Designing a minibinder against a DUF4125 domain-containing protein

The binder covers a mostly helical surface on a DUF4125 domain-containing protein from Eubacteriales, where methionines and aromatic rings lie among charged side chains and loops with exposed backbone. The binder itself has 66 residues and three helices.

Target sequence: MRFINDKFKRRDGHKDELINRIIDMEWSMFDQVVNIGGRAPCQDDEWTFYVMRFSQFAAFDDATLQSYEQDLLEIQAAGRNIITEKYGYMMEYTDQVYFDREIKSALPQISSEKNAMVDCIVNKLMDFEKVFAERYPILGSRSRPLQGTKTGGVSFHIYTIGELKTYSLRTLELYYRHIAGIDPADELHNPSFVIHRIMTRFYGYGSMDDAEARILRKR

Starting binder sequence: MEDYIDNFFSEIENFETFGYLAYLLEKEKDDPEEFEKAKSELESFLKYLKEKGFPSKQVEEYLKRF

Predicted complex (target, then binder):
């Protein structure tokens, strides 16, 4: 089992260590994905994987992270791969006919209750991202499009739904409890602001305002 | 320092889309119509990276494998 190189890891307290254990399990699963073209270059890019996943999990509360760690332990013990399951669920939105015919039966089945919870969470996360993009239009314009099929056929909506479908219902309920009361305008707590602020820090900017200003001057 | 902000977006866009498109090619490898569709999606992603001014060499080299 292959873990993220320790030199990349943040270790500021209990929450960081919990996130690091989660990322190590996800990375091990991502490293094991086999592709017809051989290893994709992203399968060797530990830094980018760590930054993306850490930033996302930093916007989760401890209860949700603990539940998700348990989900990953169960998936690992069952010999499943959460990364390929996420991609499988994403295919419903990029190639529904092929998904229904060839992929759906091989994935964990999703109850109507779980689908409803995923939809509630996705809608809230989309609202968060919209407010972020309005506040930081330059950073937002260089990020993944919110919706629809674009170049590459993958949007924020598609990635988010694919990932949420891999969570247990327990984890989804905890996550919704965490985010449901957050005002999208609350830049301190809106997950989209938390995520982008942390990614910006990883890339050496002093703030999102600084990053926004530098991209604008470049144009 | 300005290359660095472009690397942030480039690395994020490149990473997520690569993983997914590689998965499509693998899953659809025995369905020629779907495989060509997935390959076309990767070609569209290459075009997107070039239009954004993002580094695109890794995508271009990966495409050559097919």
């Amino acid at each position: 089992m292959r873990f993220i190189n320790d030199k990349f890891k943040r270790r500021d307290g209990h929450k960081d260590e919990l996130i690091n254990r989660i990322i190590d399990m996800e990375w091990s699963m991502f490293d094991q994905v086999v592709n017809i073209g051989g290893r994709a270059p992203c399968q060797d890019d530990e830094w980018t994987f760590y930054v993306m996943r850490f930033s996302q999990f930093a916007a989760f509360d401890d209860a949700t992270l603990q539940s998700y760690e348990q989900d990953l332990l169960e998936i690992q013990a069952a010999g499943r791969n959460i990364i390929t399951e996420k991609y499988g669920y994403m295919m419903e939105y990029t190639d529904q006919v092929y998904f229904d015919r060839e992929i759906k039966s091989a994935l964990p089945q999703i109850s109507s209750e779980k689908n409803a919870m995923v939809d509630c969470i996705v809608n809230k996360l989309m609202d968060f991202e919209k407010v972020f993009a309005e506040r930081y239009p330059i950073l937002g314009s260089r990020s993944r499009p919110l919706q629809g099929t674009k170049t590459g056929g993958v949007s924020f909506h598609i990635y988010t739904i694919g990932e949420l479908k891999t969570y247990s219902l327990r984890t989804l309920e905890l996550y919704y409890r965490h985010i449901a009361g957050i005002d999208p305008a609350d830049e301190l707590h809106n997950p989209s602001f938390v995520i982008h602020r942390i990614m910006t820090r990883f890339y050496g900017y002093g703030s999102m305002d600084d990053a926004e200003a530098r991209i604008l001057r470049k144009r | 320092m300005e290359d660095y902000i472009d690397n942030f977006f480039s690395e994020i866009e490149n990473f997520e889309t690569f993983g997914y498109l590689a998965y499509l090619l693998e899953k659809e490898k025995d369905d020629p119509e779907e495989f060509e569709k997935a390959k076309s999606e990767l070609e569209s992603f290459l075009k997107y990276l070039k239009e954004k001014g993002f580094p695109s060499k890794q995508v271009e080299e990966y495409l050559k494998r097919f």

Every structure and outcome here is computed by a predictive model, with nothing measured in an experiment. Each round makes substitutions in the incumbent, the best binder so far, and is judged against it.

Round 1. Phe8Ile/Ile12Asn alters helix 1, where Phe8 rests on target Met199 and Tyr203, and Ile12 on target Met52 and Met199. Predicted binding is reduced, and the starting design stays. Ile8 keeps only target Tyr203, and Asn12 only target Met199. Poorer nonpolar coverage of the methionines is the likely cost, though either substitution could be responsible.

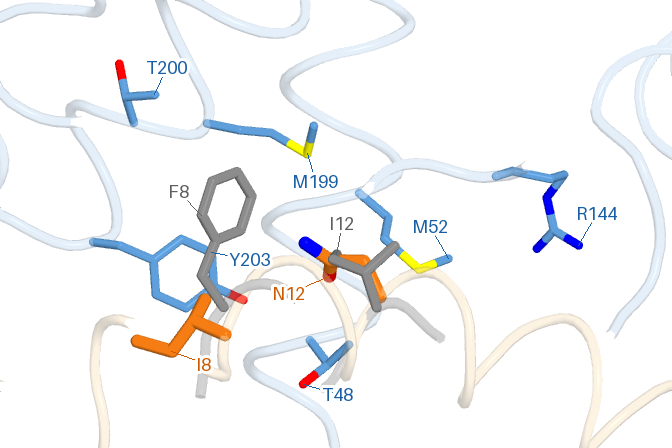
Phe8Ile/Ile12Asn, with old side chains in gray, new ones in orange, and target residues including Met52, Met199 and Tyr203 in blue. Each close-up shows one of several predicted models, with close polar atoms joined by dashes; the text goes by what most predictions agree on, which may be fewer bonds.

Round 2. In Tyr4Leu/Asp6Ile/Glu34Asp, the outgoing Tyr4 touches target Tyr203 and Tyr205, Asp6 pairs with target Arg142 and Lys218, and Glu34 lies by target Tyr98 and Asp95. The variant is expected to be a weaker binder. Asp34 gains a salt bridge to target Arg101, but Leu4 leaves target Tyr205 and Ile6 finds no lasting partner. The losses near the binder's N-terminus probably outweigh the gain.

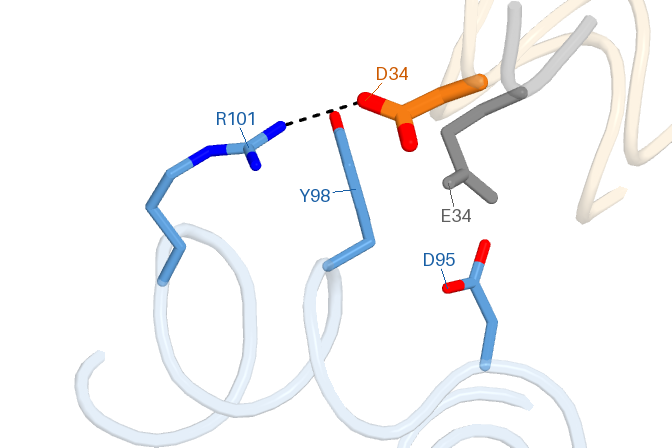
Glu34Asp beside target Asp95, Tyr98 and Arg101.

Round 3. Ile5Lys/Glu13Asn replaces a loop residue touching target Tyr205, Ala211 and Ile215, and a helix 1 residue hydrogen-bonded to the backbone of target Arg144. Predicted binding is improved, and both substitutions carry forward. Lys5 only grazes the target, while Asn13 bonds to the backbone of target Arg142 and, through its own backbone, to target Arg144. The short amide may suit this target loop better, although its effect is not isolated.

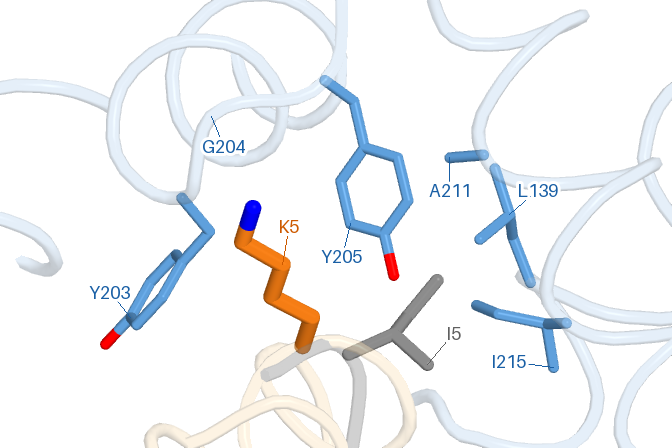
Ile5Lys near target Tyr203, Tyr205, Ala211 and Ile215.

Round 4. Next is Phe9Glu/Ile12Tyr/Glu34Leu. Phe9 sits against target Leu139, Arg142, His196 and Met199, Ile12 against target Met52 and Met199, and Glu34 against target Tyr98. The set is expected to hurt. Tyr12 and Leu34 retain those partners, whereas Glu9 hydrogen-bonds to target Ser143 and His196 but gives up the leucine and methionine. A charge in this partly nonpolar site may be costly, as may the lost salt bridge from binder Lys37 to target Asp95.

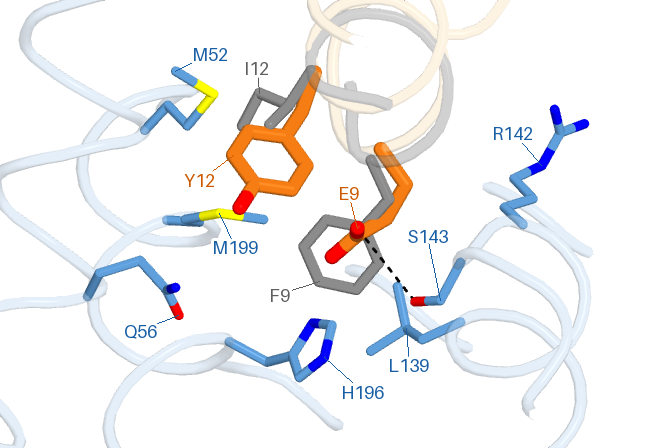
Phe9Glu/Ile12Tyr among target Met52, Leu139, Ser143, His196 and Met199.

Round 5. Lys5Tyr/Phe9Glu/Asn14Pro changes the same Phe9, along with Lys5, which brushes target Tyr203 and Tyr205, and Asn14, which has no stable target contact. Predicted binding is greatly reduced. The model cannot place this variant reliably, so its contacts are unknown. Proline lacks a backbone amide hydrogen and may disrupt helix 1, adding to any penalty from Glu9.

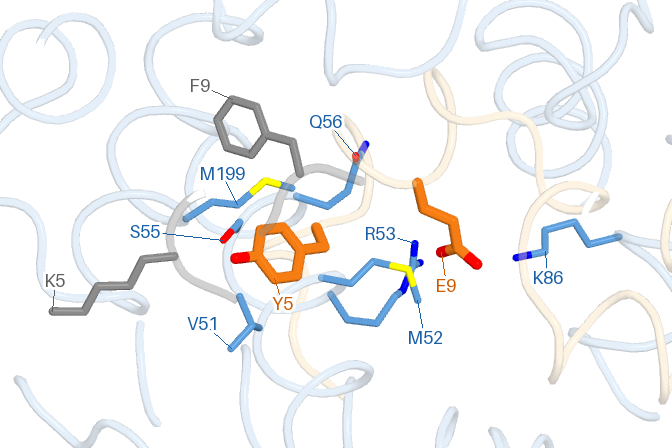
Lys5Tyr/Phe9Glu overlaid on the earlier pose, with target Val51, Met52, Lys86 and Met199.

Round 6. Phe18Met/Gly19Trp/Glu34Ala acts where Phe18 touches target Pro41, Gly19 scarcely reaches target Cys42 and Tyr87, and Glu34 rests on target Tyr98 near Asp95. The variant is expected to be a stronger binder and becomes the incumbent. Trp19 nestles among target Phe30, Val33, Ala40, Cys42, Gln43, Ile83 and Tyr87, and Met18 adds target Cys42. Filling a largely nonpolar hollow is a plausible reason. Ala34, now clear of the target, may also contribute by removing repulsion from target Asp95.

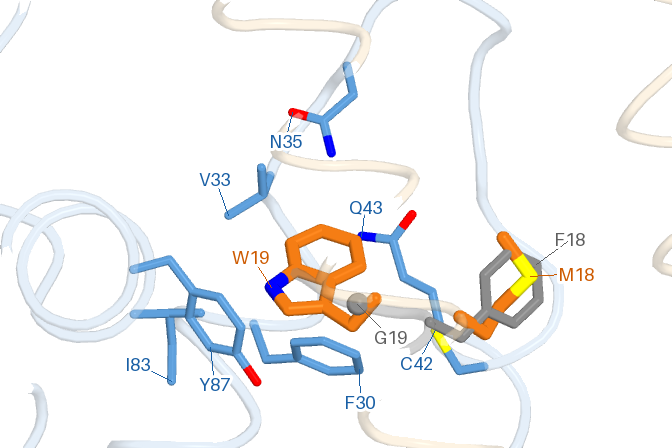
Phe18Met/Gly19Trp with target Phe30, Val33, Cys42, Ile83 and Tyr87.

Round 7. The substitutions are Asn13Lys/Phe15Leu/Phe35Tyr. Asn13 bonds to the backbone of target Arg142, Phe15 lies among target Phe30, Cys42, Asp45, Thr48, Phe49 and Met52, and Phe35 meets target Ile36. Predicted binding is reduced. Tyr35 keeps its partner, but Lys13 trades target Arg142 for Arg144, and Leu15 reaches only target Cys42 and Thr48. Leucine seems too small for this pocket, and lysine may be unwelcome beside arginines.

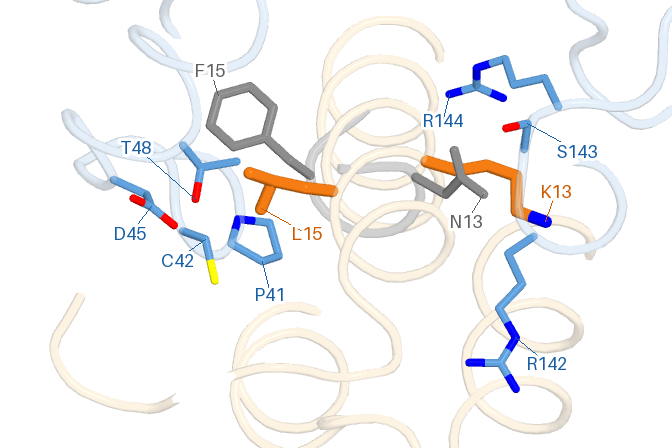
Asn13Lys/Phe15Leu near target Cys42, Thr48, Arg142 and Arg144.

Round 8. Phe15Met/Glu26Val revisits that pocket and replaces Glu26, which touches target Asn35 and bonds to the backbone of target Ile36. The pair is expected to hurt badly. Met15 loses target Phe30, Phe49 and Met52, and Val26 has no persistent contact. A flexible chain is probably a poor stand-in for the ring, and valine's side chain cannot form the hydrogen bond.

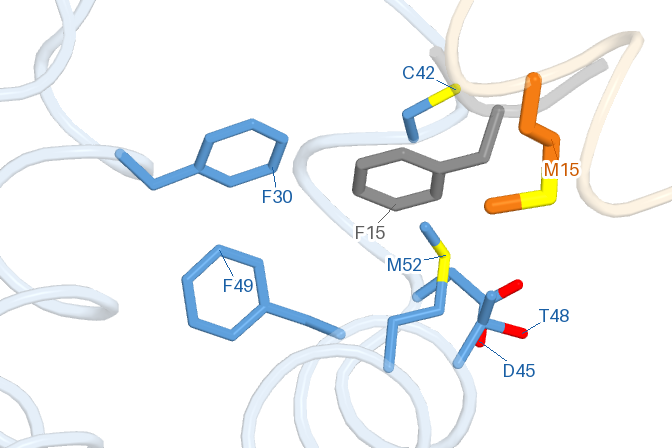
Phe15Met with target Phe30, Cys42, Phe49 and Met52.

Round 9. Phe8Tyr/Phe15Leu/Phe66Ser replaces the pocket ring at 15, another touching target Leu139, Met199, Thr200, Tyr203 and Tyr205 at 8, and the terminal one on target Ile36 and Gly37. The result is expected to be a much weaker binder. Tyr8 retains most partners, Leu15 again meets only target Cys42 and Thr48, and Ser66 just skims target Ile36. Lost packing at 66 may compound an underfilled pocket, though a cost from Tyr8 remains possible.

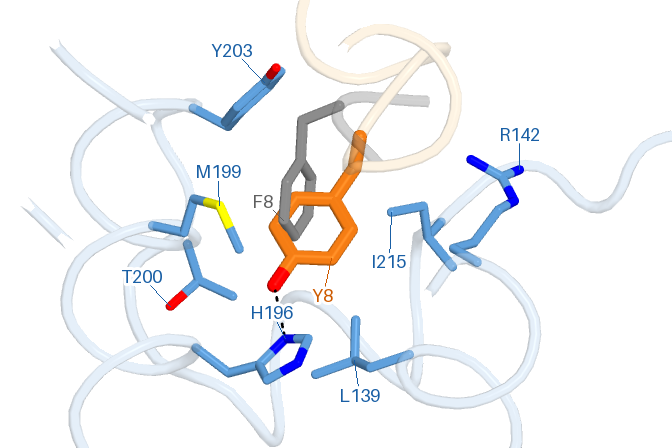
Phe8Tyr among target Leu139, Met199, Thr200, Tyr203 and Ile215.

Round 10. Before Tyr23Leu/Glu26Thr/Gln58Phe, Tyr23 lies along target Thr84, Tyr87, Gly88 and Met91, hydrogen-bonding to that helix's backbone. Glu26 holds target Asn35 and Ile36, and Gln58 touches target Pro41. Predicted binding is sharply reduced. Thr26 and Phe58 preserve those contacts, but Leu23 keeps only target Tyr87. This points to the missing ring and hydroxyl as the likely main loss.

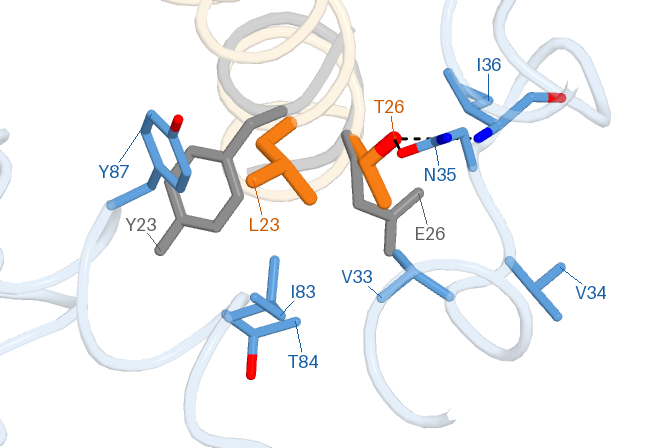
Tyr23Leu/Glu26Thr beside target Asn35, Ile36, Thr84 and Tyr87.

Round 11. Tyr20Trp/Glu26Phe/Phe35Glu changes Tyr20, which touches target Tyr87 and Val154 and hydrogen-bonds to target Thr94, plus Glu26 and Phe35, both at target Ile36. The combination is expected to hurt severely. No dependable bound arrangement emerges, so contacts cannot explain the result. Crowding by tryptophan, a lost hydrogen bond at 26 and a charge against the target isoleucine are all possibilities.

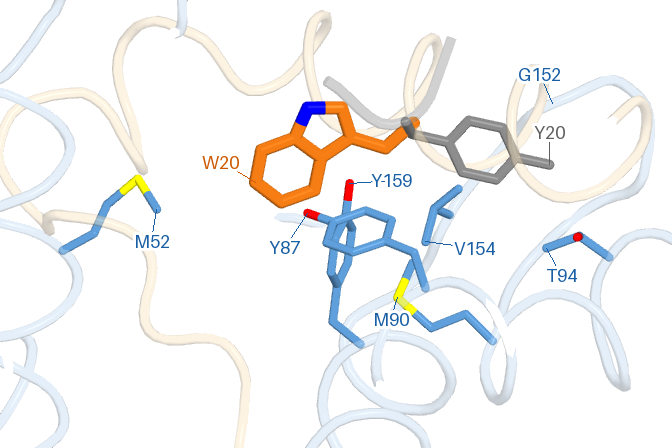
Tyr20Trp overlaid on the earlier pose, with target Tyr87, Met90, Thr94 and Val154.

Round 12. In Glu16Met/Leu24Tyr/Glu41Gln, the original Glu16 pairs with target Arg144 and touches target Met52 and Tyr159. Leu24 meets target Met91, while binder Glu41 has no regular target partner. The variant is expected to be a far weaker binder. It shifts on the surface, leaving Met16 faintly touching target Tyr87 and the other new residues unengaged. Losing the salt bridge or adding bulk at 24 could cause the shift.

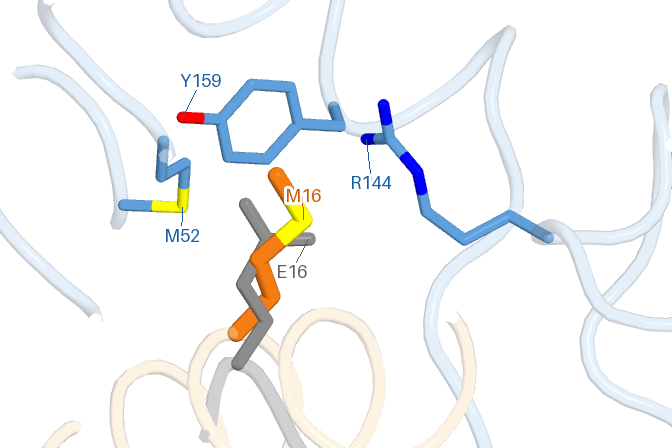
Glu16Met with target Met52, Arg144 and Tyr159.

Round 13. Glu11Leu/Lys29Glu/Tyr62Asp replaces Glu11, hydrogen-bonded to target Tyr203, Lys29, resting on target Ile36, and Tyr62, covering target Ala40 and Pro41. Predicted binding is strongly reduced. The modelled placement is too uncertain to supply an explanation. One guess is that aspartate suits the nonpolar target alanine and proline much less than a ring does.

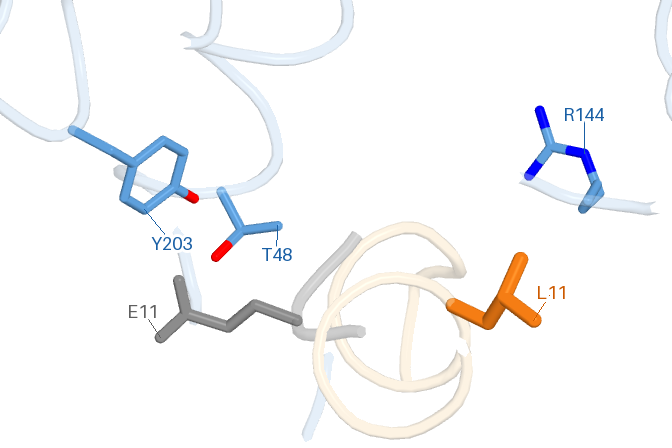
Glu11Leu overlaid on the earlier pose, with target Thr48, Arg144 and Tyr203.

Round 14. Lys5Leu/Lys27Ile/Arg65Asn replaces basic residues. Lys5 grazes target Tyr205, Lys27 meets target Met91, Tyr98 and Ile103, and Arg65 bonds to the backbone of target Gly37 and Arg39. The set is expected to hurt greatly. Leu5 settles on target Tyr205, but Ile27 loses target Met91 and Asn65 loses the hydrogen bonds. Asparagine may lack the reach, and removing positive charge from an already acidic binder may also matter.

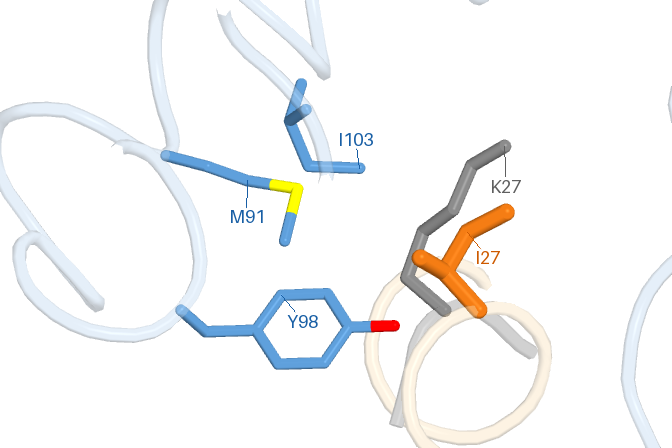
Lys27Ile beside target Met91, Tyr98 and Ile103.

Round 15. Phe8Thr/Leu25Pro alters both ends of helix 1, where Phe8 covers the patch around target Met199 and Tyr203, and Leu25 lightly touches target Ile36. This is expected to be a much weaker binder. The prediction settles on no trustworthy complex. Threonine is probably too small for the patch, and proline may distort the helix.

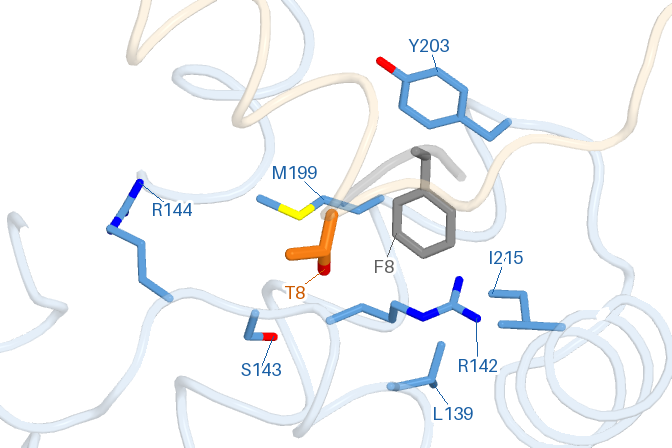
Phe8Thr overlaid on the earlier pose, with target Leu139, Met199 and Tyr203.

Round 16. Phe9Ile/Thr17Asp/Glu28Lys spans helix 1. Phe9 contacts target Leu139, Arg142, Ser143 and His196, Thr17 hardly reaches target Tyr159, and Glu28 lies on target Tyr98 near Asp95. Predicted binding is improved, and all three substitutions are kept. Ile9 retains the same partners, Asp17 pairs with target Arg144 and hydrogen-bonds to target Tyr159, and Lys28 pairs with target Asp95. Binder Glu16 also gains a salt bridge to target Lys86. Better charge matching is the likely reason, with no single substitution isolated.

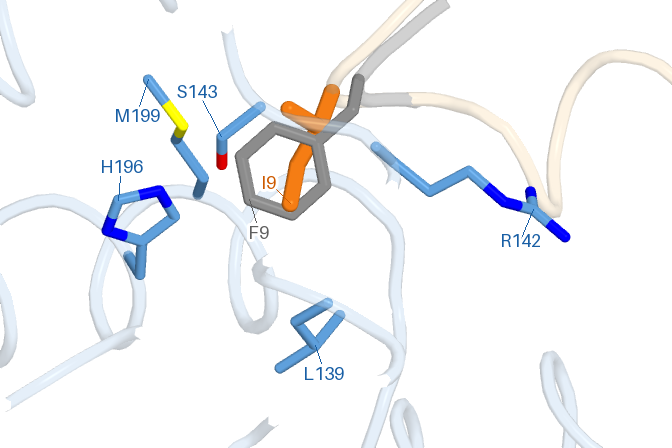
Phe9Ile among target Leu139, Arg142, Ser143 and His196.

The best design overall comes from round 16 and carries Ile5Lys/Phe9Ile/Glu13Asn/Thr17Asp/Phe18Met/Gly19Trp/Glu28Lys/Glu34Ala. Its interface is modelled with confidence, and it is expected to be a far stronger binder than the start.

Final binder sequence: MEDYKDNFISEINNFEDMWYLAYLLEKKKDDPEAFEKAKSELESFLKYLKEKGFPSKQVEEYLKRF

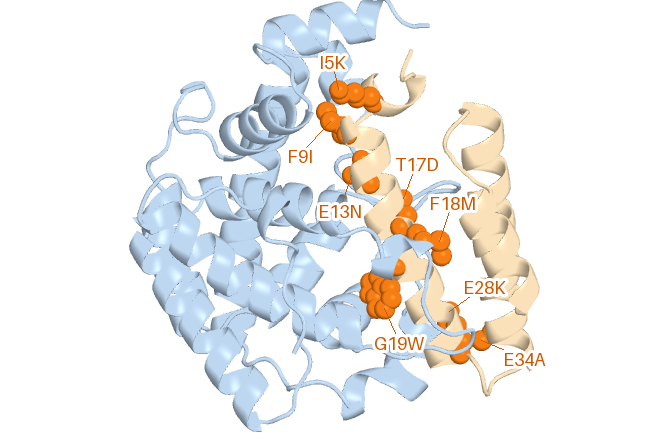
The final complex, with the target in pale blue, the binder in pale orange and side chains that differ from the start as orange spheres.

For this target, the predictions favor a binder whose first helix carries most of the interface through aromatic side chains. Phe8 covers target Met199 and Tyr203, Phe15 reaches target Phe30 and Phe49, Trp19 fills the hollow by target Val33 and Ile83, and Tyr20 and Tyr23 combine packing with hydrogen bonds around target Tyr87. Binder positions 9 and 12 appear to prefer nonpolar residues, with isoleucine serving at both.

Around that core, the favored designs match polar partners: Asn13 at the backbone of target Arg142, acids at 16 and 17 near target Arg144, and lysine at 28 with a neutral alanine at 34 near target Asp95. They also hold the target stretch from Asn35 to Pro41, using Glu26 and Arg65 for backbone hydrogen bonds and rings at 35, 62 and 66 for packing.

The predictions disfavor smaller, nonaromatic residues at binder positions 8, 15 and 23, glutamate at 9, proline within helix 1, and removal of Glu16 or Arg65. Because every round combines substitutions, each of these preferences is an inference, best supported where a pattern recurs, as at position 15.